# Editing a nanobody against an Eikenella transposase

A lysine near the end of a helix stands out at this site on an Eikenella transposase, its positive charge lying close to an aspartate and a glutamate. The binder was a 115-residue nanobody, numbered here sequentially rather than by an antibody scheme. Every structure and binding outcome below was predicted by computation, not measured.

Target sequence: MIDSDKELIHNQKLLQTISGVGKTTAAWLLSVLVDIDKFENSKKLISYLGLSPVIKDSGTSVRQAKISKMGDKKVRKALYYPARAACLRSKLWRPWFEQKIKQGKHPKQVYILMMCKIVKYAYAVIKTGQPFDENRHKPA

Starting nanobody: QVQLVESGGGLVQAGGSLRLSCAASGFTLDVGRLAWYRQAPGKEREWVAAIDLGTGSTKYADSVKGRFTISRDNAKNTVYLQMNSLKPEDTAVYYCYVYLGDSYWGQGTQVTVSA

The two are predicted to dock like this:
């Protein structure tokens, strides 16, 4: 148990290095990522959570795998407001958000894209044991 | 260039043992997460075991706990999967996998366990 507690604390700190992820969001992400090894990549995890990894201008429905256990509204609600806050207030993500708006995307569509980014980066920091690196992810 | 090359597969009788090797190049075994997956004919690929390369922490699928052990030799830049008490249902192609920001897969090695 003591080694489990240290691992959880370490992973929570790693998750909080992601721009837009605070304590509450990190705790939710940890509960989702307990079985991270069962997902070969972040796209499979995103699909399991019932999130849409691709948004088209015409509004495309994304079909979930029939066995998704983590597609419920609670997981989506846990990520929506942190994603919106990241889009609107993060120095890293606000320029990216503004670019998407200029391209004609609806803000809610972009928040969903940010939710997927948060899950992708959560997968990466937990899988690598390395903190999020803002310099690798700056918008061009 | 990241590369993973598996070896050590073969034919073995039930109850026997094999040790699989995953020789890594293009990175050192001090960061990332390395895993073994397997795929039986007509089935989806499934996770078997993983090791956190930074901490050395290991995890196993329930179906192999107590029978399989993942380990590493950093001097040889190689990860091992020791498979004991093999069963016919362990028959599969075994793949080495590493996540280093992208996913990298080896070519696979066949393990066949006869009754």
């Amino acid at each position: 148990m003591i080694d489990s507690d240290k691992e959880l604390i370490h992973n929570q700190k790693l998750l909080q290095t992601i721009s837009g992820v605070g304590k509450t969001t990190a705790a939710w992400l940890l509960s989702v990522l307990v079985d991270i090894d069962k997902f070969e990549n972040s796209k499979k995890l995103i699909s399991y959570l019932g999130l849409s990894p691709v948004i088209k201008d015409s509004g495309t429905s994304v079909r979930q795998a029939k066995i998704s256990k983590m597609g419920d509204k609670k997981v989506r609600k846990a990520l929506y407001y942190p994603a919106r806050a990241a889009c609107l207030r993060s120095k890293l993500w606000r320029p990216w958000f503004e670019q998407k708006i200029k391209q004609g995307k609806h803000p809610k569509q972009v928040y969903i894209l940010m939710m997927c980014k948060i899950v992708k980066y959560a997968y990466a920091v937990i899988k690598t044991g390395q903190p999020f690196d803002e310099n690798r992810h700056k918008p061009a | 260039q990241v590369q993973l090359v598996e070896s050590g597969g073969g034919l073995v009788q039930a109850g026997g043992s094999l040790r699989l090797s995953c020789a890594a190049s293009g990175f050192t075994l001090d960061v990332g997460r390395l895993a073994w997956y397997r795929q039986a004919p007509g089935k989806e690929r499934e996770w078997v075991a993983a090791i956190d390369l930074g901490t050395g922490s290991t995890k196993y699928a329930d179906s192999v706990k107590g029978r399989f052990t993942i380990s590493r030799d950093n001097a040889k830049n190689t990860v091992y999967l020791q498979m004991n008490s093999l069963k016919p249902e362990d028959t599969a192609v075994y793949y080495c996998y590493v996540y280093l920001g992208d996913s990298y897969w080896g070519q696979g090695t066949q393990v066949t366990v006869s009754a």

In the starting model, that lysine, target Lys127, made a backbone-to-backbone hydrogen bond with the nanobody's CDR1 Arg33, which also formed a salt bridge with target Asp37. CDR3 Tyr99 lay against target Tyr123, Ala124, Lys127 and Thr128. From the framework, Tyr37 and Trp47 met target Asp37, while Arg45 and Trp105 met target Glu40. Each round applied edits to the current lead and was compared with it.

## Round 1: G32A+L100W

G32A+L100W ranked far lower than the starting design. In CDR1, Gly32 had made a backbone hydrogen bond with target Thr128, whereas alanine only grazed the target. In CDR3, Trp100 packed against target Thr128 and Gln130, where leucine had made little contact. Nanobody Arg33 gained a salt bridge to target Glu7, but Val31 lost its packing on target Gln130. The lost contacts may have outweighed the gains.

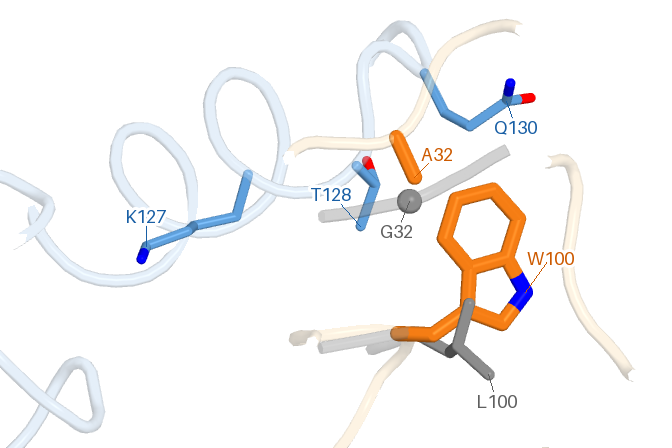
G32A+L100W beside target Lys127, Thr128 and Gln130, with old side chains gray, new ones orange and target residues blue. Dashes in these pictures mark polar contacts in a single prediction; the discussion ignores those that don't recur across predictions.

## Round 2: Y97F+Y99N

With Y97F+Y99N, both in CDR3, predicted binding was greatly reduced, and no reliable pose emerged. Phenylalanine lacks the hydroxyl that probably made Tyr97's hydrogen bond to the target Glu40 backbone. Asparagine offers little of the surface that Tyr99 had laid against the helix. Either loss could have mattered.

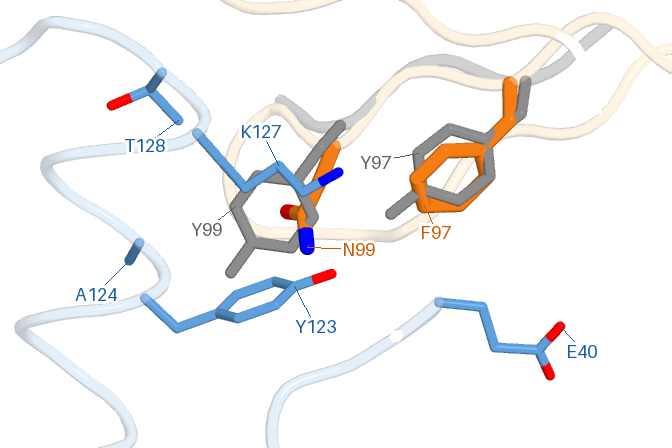
Y97F+Y99N with target Glu40, Tyr123, Ala124, Lys127 and Thr128.

## Round 3: R33N+Y99M

R33N+Y99M underperformed badly in silico. The complex could not be modelled with confidence, so only the old contacts offer clues. Neutral asparagine cannot reproduce Arg33's salt bridge to target Asp37, and flexible methionine lacks Tyr99's flat ring.

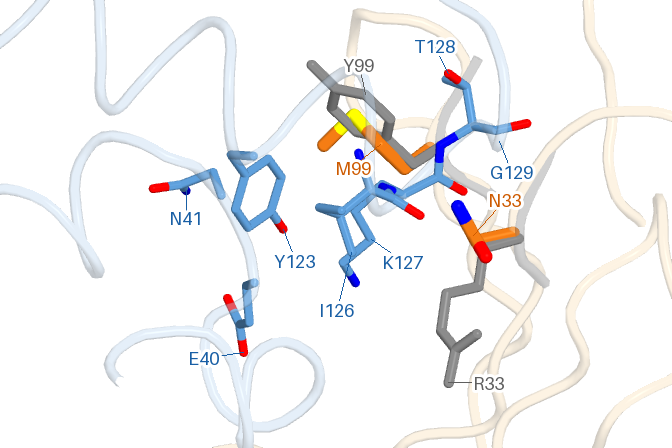
R33N+Y99M laid onto the earlier pose, near target Glu40, Tyr123, Lys127 and Thr128.

## Round 4: V31T+L100W+S103D

Predicted affinity decreased with V31T+L100W+S103D. In CDR1, Thr31 only brushed target Gln130, on which valine had packed. In CDR3, Trp100 settled against target Thr128 and Gln130, and Asp103 against target Asn41. Nanobody Tyr97 gained a hydrogen bond to target Tyr123, but Arg33 stopped packing on target Lys127, and Tyr37 on target Glu40. Gains at the edge may have come at the center's expense.

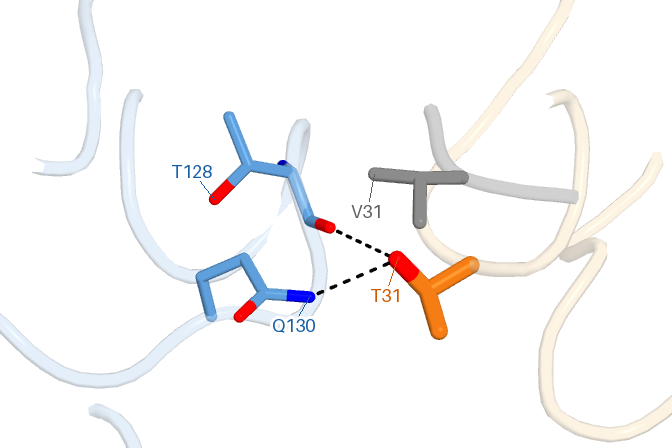
V31T beside target Thr128 and Gln130.

## Round 5: Y99F+L100E+S103L

The CDR3 combination Y99F+L100E+S103L was predicted to be severely damaging, and its placement was uncertain. Leu100 and Ser103 had only skimmed the target, while Tyr99 had packed closely. That made position 99 a suspect, though the added charge or bulk at the other two could also have hurt.

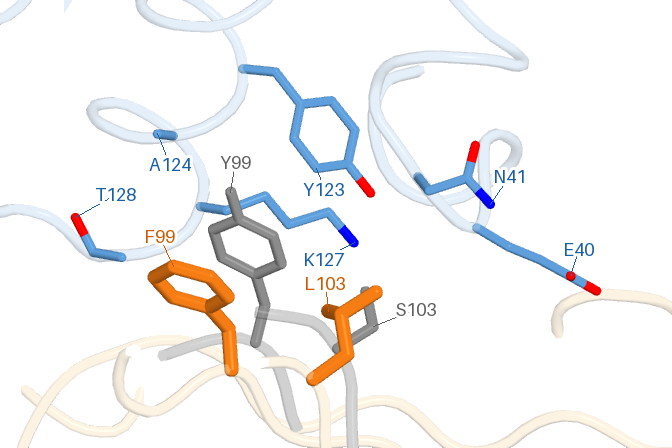
Y99F and S103L laid onto the earlier pose, near target Glu40, Asn41, Tyr123 and Lys127.

## Round 6: G32D+Y99R

G32D+Y99R ranked far below the current lead and gave no trustworthy pose. Aspartate added a charged side chain where Gly32's backbone had closely approached target Thr128. Arginine replaced Tyr99's ring with a positive charge beside target Lys127, plausibly a repulsive pairing.

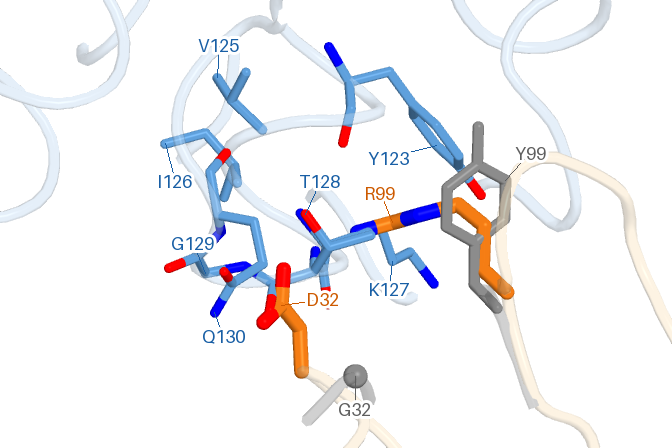
G32D+Y99R laid onto the earlier pose, with target Tyr123 and Val125 through Gln130.

## Round 7: G32K+L100I

For G32K+L100I, predicted binding was sharply reduced, with no dependable model of the complex. Isoleucine was a modest change at a position with little target contact. A long, positive lysine replacing Gly32 near target Lys127 seemed the likelier problem, but the edits were not separated.

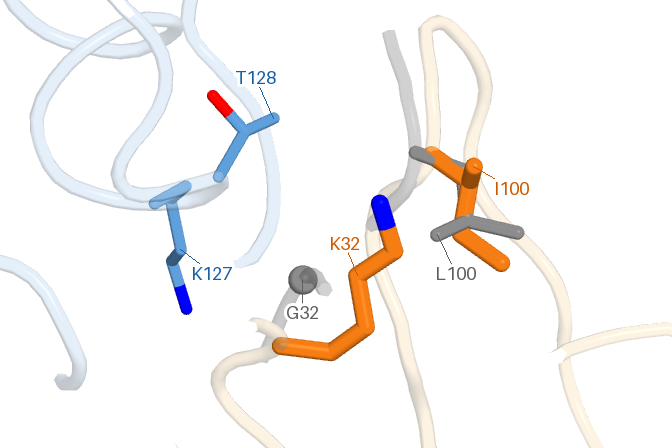
G32K+L100I beside target Lys127 and Thr128.

## Round 8: R33G+K59R+L100H

R33G+K59R+L100H performed far worse in silico, again without a credible pose. Glycine removed the whole Arg33 side chain, which had packed on target Asp37 and Lys127 and paired with the aspartate. CDR2 Lys59 and CDR3 Leu100 had made only glancing contacts, so their replacement offered a less obvious explanation.

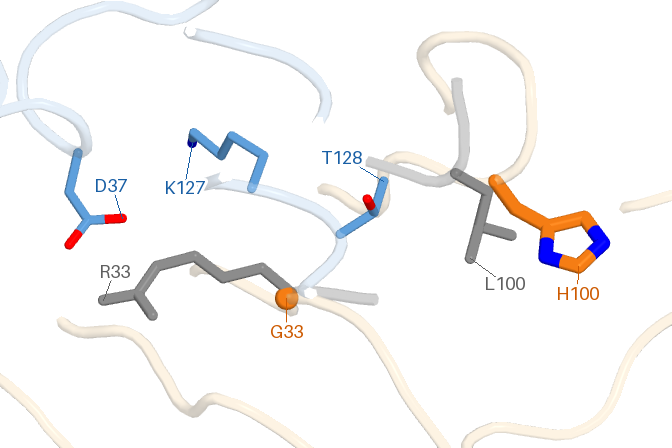
R33G and L100H laid onto the earlier pose, near target Asp37, Lys127 and Thr128.

## Round 9: T55V

T55V, in CDR2, improved predicted binding and became the current lead. Threonine had made no consistent target contact, whereas valine packed on target Asp3, Lys6 and Glu7. The two side chains are similar in shape, so swapping a hydroxyl for a methyl probably suited the carbon-rich stems of these charged residues. Neighbors joined in: nanobody Arg33 formed a salt bridge with target Glu7, Asp52 packed on that glutamate, and Ser57 packed on target Asp3.

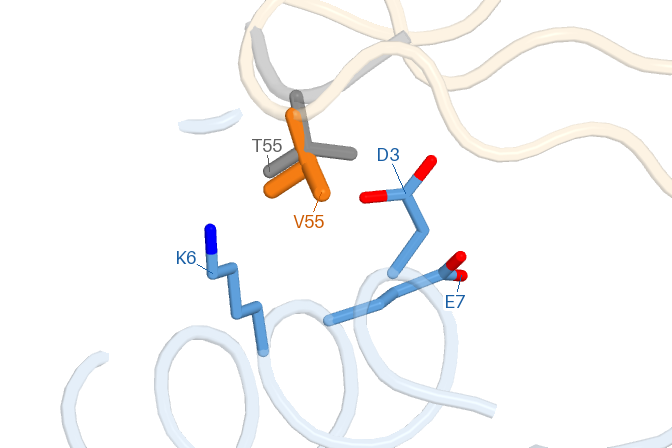
T55V with the old binder laid onto the new pose, beside target Asp3, Lys6 and Glu7.

## Round 10: L100W

On its own, L100W decreased predicted affinity. Tryptophan packed on target Thr128 and Gln130, where leucine had hardly reached the surface, and no contact was lost. The contacts did not explain the decline.

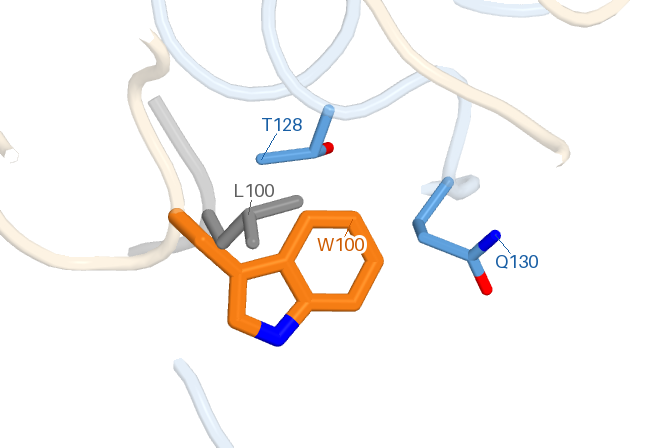
L100W beside target Thr128 and Gln130.

## Round 11: Y97Q

Y97Q was predicted to be tolerated, ranking about level with the current lead, and was not kept. Tyrosine's hydrogen bond to the target Glu40 backbone gave way to one between glutamine and target Lys127. This looked like an even trade, suggesting that position 97 did not require a ring.

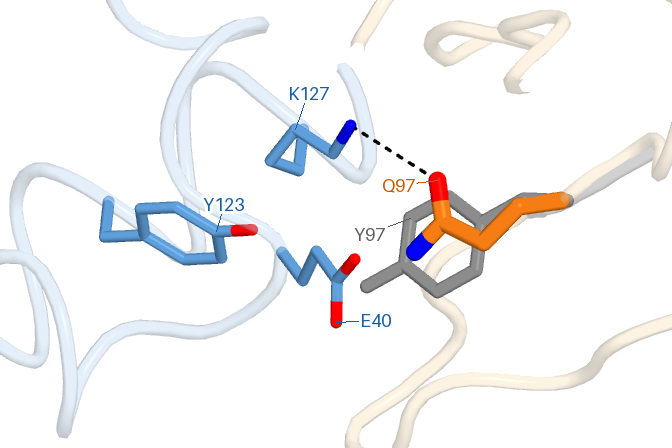
Y97Q among target Glu40, Tyr123 and Lys127.

## Round 12: R33S+S57N

R33S+S57N ranked much lower, and the nanobody adopted a different pose. Arg33 had bridged target Glu7 and Asp37, while Ser33 merely grazed target Pro53. In CDR2, Ser57 had packed on target Asp3 and hydrogen-bonded to Glu7, but asparagine found no stable partner. Losing both links to the glutamate may have unseated the binder.

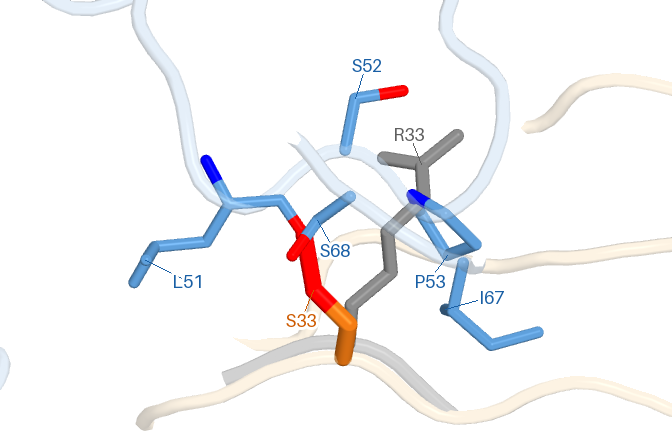
R33S with the old binder laid onto the new pose, near target Leu51, Ser52, Pro53, Ile67 and Ser68.

## Round 13: G32V+Y97W+Y99G

Predicted affinity decreased steeply with G32V+Y97W+Y99G, and no convincing pose was found. Glycine left nothing to replace Tyr99's packing on the target helix, while positions 32 and 97 both gained bulk. The missing ring could have been enough, so this said little about the other edits.

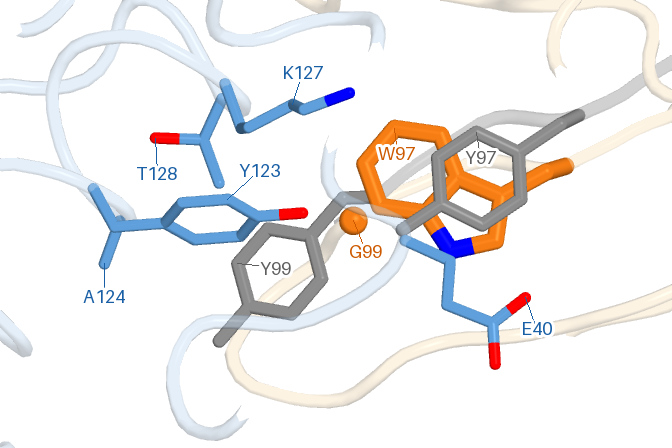
Y97W and Y99G with target Glu40, Tyr123, Ala124, Lys127 and Thr128.

## Round 14: R33T+A50D+S57T

R33T+A50D+S57T was predicted to be highly damaging, leaving the pose unresolved. Threonine could not replace Arg33's two salt bridges. In CDR2, Asp50 put a negative charge where alanine had lightly touched target Asp37, and Thr57 added a methyl near target Glu7. Poorer charge matching was a plausible cause.

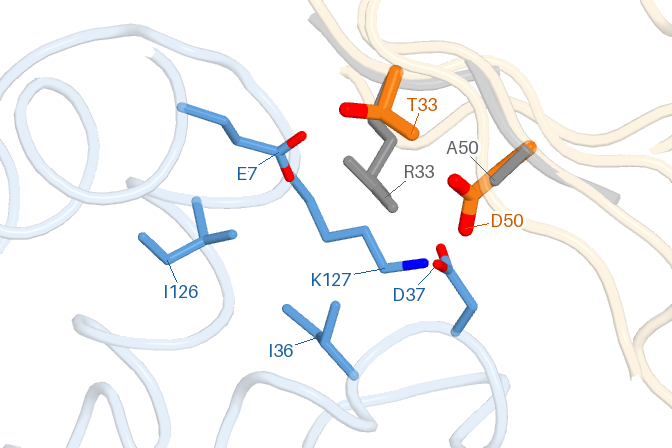
R33T and A50D laid onto the earlier pose, near target Glu7, Ile36, Asp37 and Lys127.

## Round 15: S57A+Y97R

S57A+Y97R underperformed the current lead by a wide margin in silico. Ala57 packed on target Glu7 but lost serine's hydrogen bond to it, and nanobody Asp52 and Val55 no longer packed there. Arg97 kept the hydrogen bond to the target Glu40 backbone and packed on that residue, but both it and nanobody Arg33 now sat near target Lys127. Repulsion and a loosened CDR2 may both have contributed.

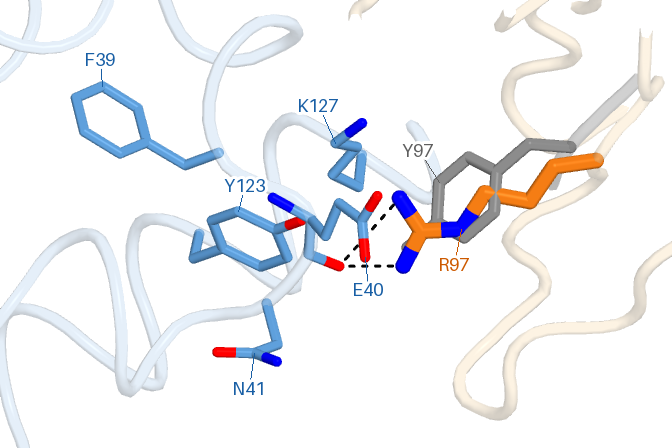
Y97R among target Phe39, Glu40, Asn41, Tyr123 and Lys127.

## Round 16: Y99F

Y99F alone greatly reduced predicted binding and left no reliable pose. Only the hydroxyl was removed from the ring that had packed on target Tyr123, Ala124, Lys127 and Thr128. That hydroxyl had no modelled hydrogen bond to the target, so the contacts did not explain such sensitivity. The result did suggest that losing Tyr99 could account for the outcomes of rounds 2, 3, 5, 6 and 13.

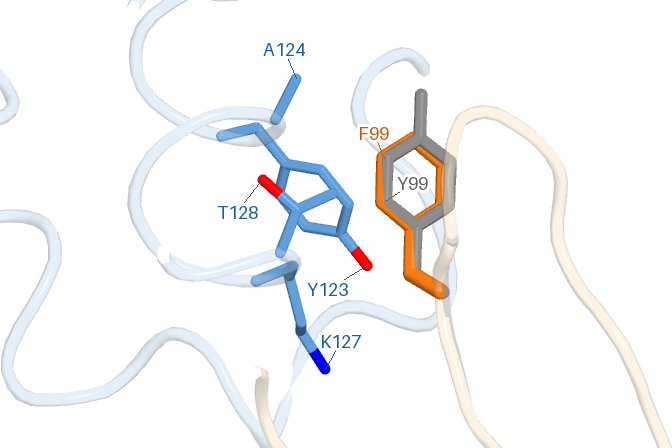
Y99F against target Tyr123, Ala124, Lys127 and Thr128.

## Round 17: V31T+Y97Q+S103D

V31T+Y97Q+S103D ranked higher and became the current lead, retaining T55V. Thr31 gave up valine's packing on target Gly129, and Gln97 again hydrogen-bonded to target Lys127. Where Ser103 had grazed target Glu40, Asp103 packed on target Asn41 and hydrogen-bonded to Tyr123. Nanobody Lys59 also gained a salt bridge to target Glu7.

Y97Q alone had been neutral, and the other two edits had ranked lower alongside L100W in round 4. The gain may therefore have depended on the combination, perhaps with the smaller glutamine giving aspartate access to target Tyr123.

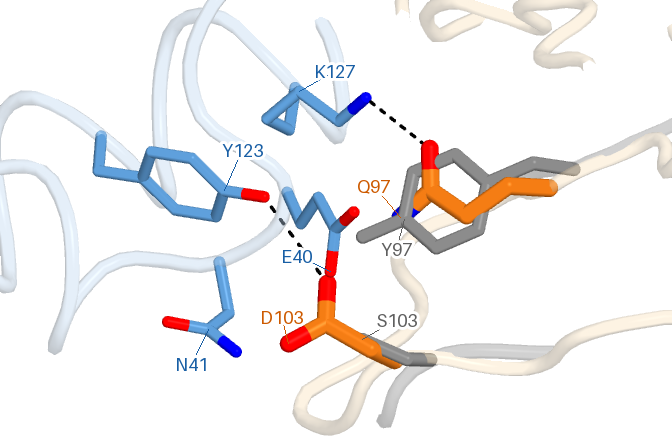
Y97Q and S103D among target Glu40, Asn41, Tyr123 and Lys127.

## Round 18: G32V+L100W

G32V+L100W outperformed the current lead in silico and was carried forward. Val32 traded glycine's backbone hydrogen bond for packing on target Thr128, and Trp100 packed on target Thr128 and Gln130, where leucine had lacked steady contact. Nanobody Thr31 gained a hydrogen bond to the target Thr128 backbone and packing on Gly129, while Arg33 added a hydrogen bond to target Lys127.

Both edits had appeared in lower-ranked designs. Here the two nonpolar side chains may have enclosed target Thr128 together, though the edits kept in round 17 could also have enabled the gain.

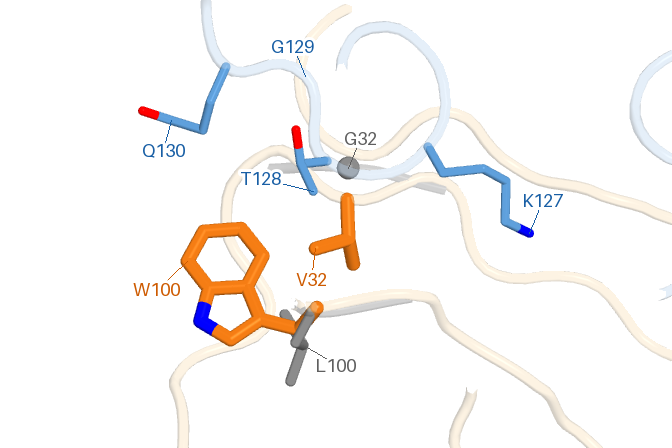
G32V+L100W around target Lys127, Thr128, Gly129 and Gln130.

## The resulting design

The best design overall carried V31T+G32V+T55V+Y97Q+L100W+S103D. It ranked far higher than the starting nanobody, and its interface was predicted with confidence.

Final sequence: QVQLVESGGGLVQAGGSLRLSCAASGFTLDTVRLAWYRQAPGKEREWVAAIDLGVGSTKYADSVKGRFTISRDNAKNTVYLQMNSLKPEDTAVYYCQVYWGDDYWGQGTQVTVSA

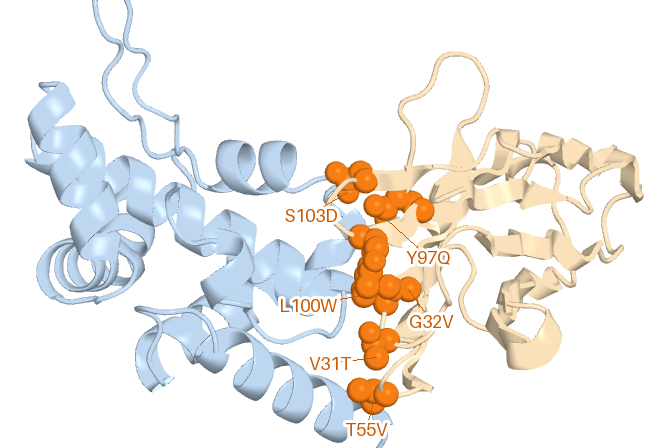
The whole final complex, with the target pale blue, the nanobody pale orange and side chains that differ from the start as orange spheres.

## What this target wants from a binder

The predictions favor keeping binder Tyr99 against the helix bearing target Lys127, since even phenylalanine was strongly disfavored. They also favor Arg33 bridging target Glu7 and Asp37, although it was only ever replaced alongside other edits. Framework Tyr37, Arg45, Trp47 and Trp105 met target Asp37 and Glu40 in the final model but were never varied.

In CDR2, the favored pattern is a small nonpolar side chain at 55 against the target's first helix, with Ser57 and Lys59 as polar partners for target Glu7. Other gains came in sets: polar Thr31, Gln97 and acidic Asp103, followed by nonpolar Val32 and Trp100 around target Thr128.

The models argue against losing Tyr99 or Arg33 and, more tentatively, against extra positive charge near target Lys127, negative charge near target Asp37, or a charged residue at binder position 32. They also discourage adding bulk merely to make contacts: Trp100 lowered predicted affinity alone and was favored only in combination.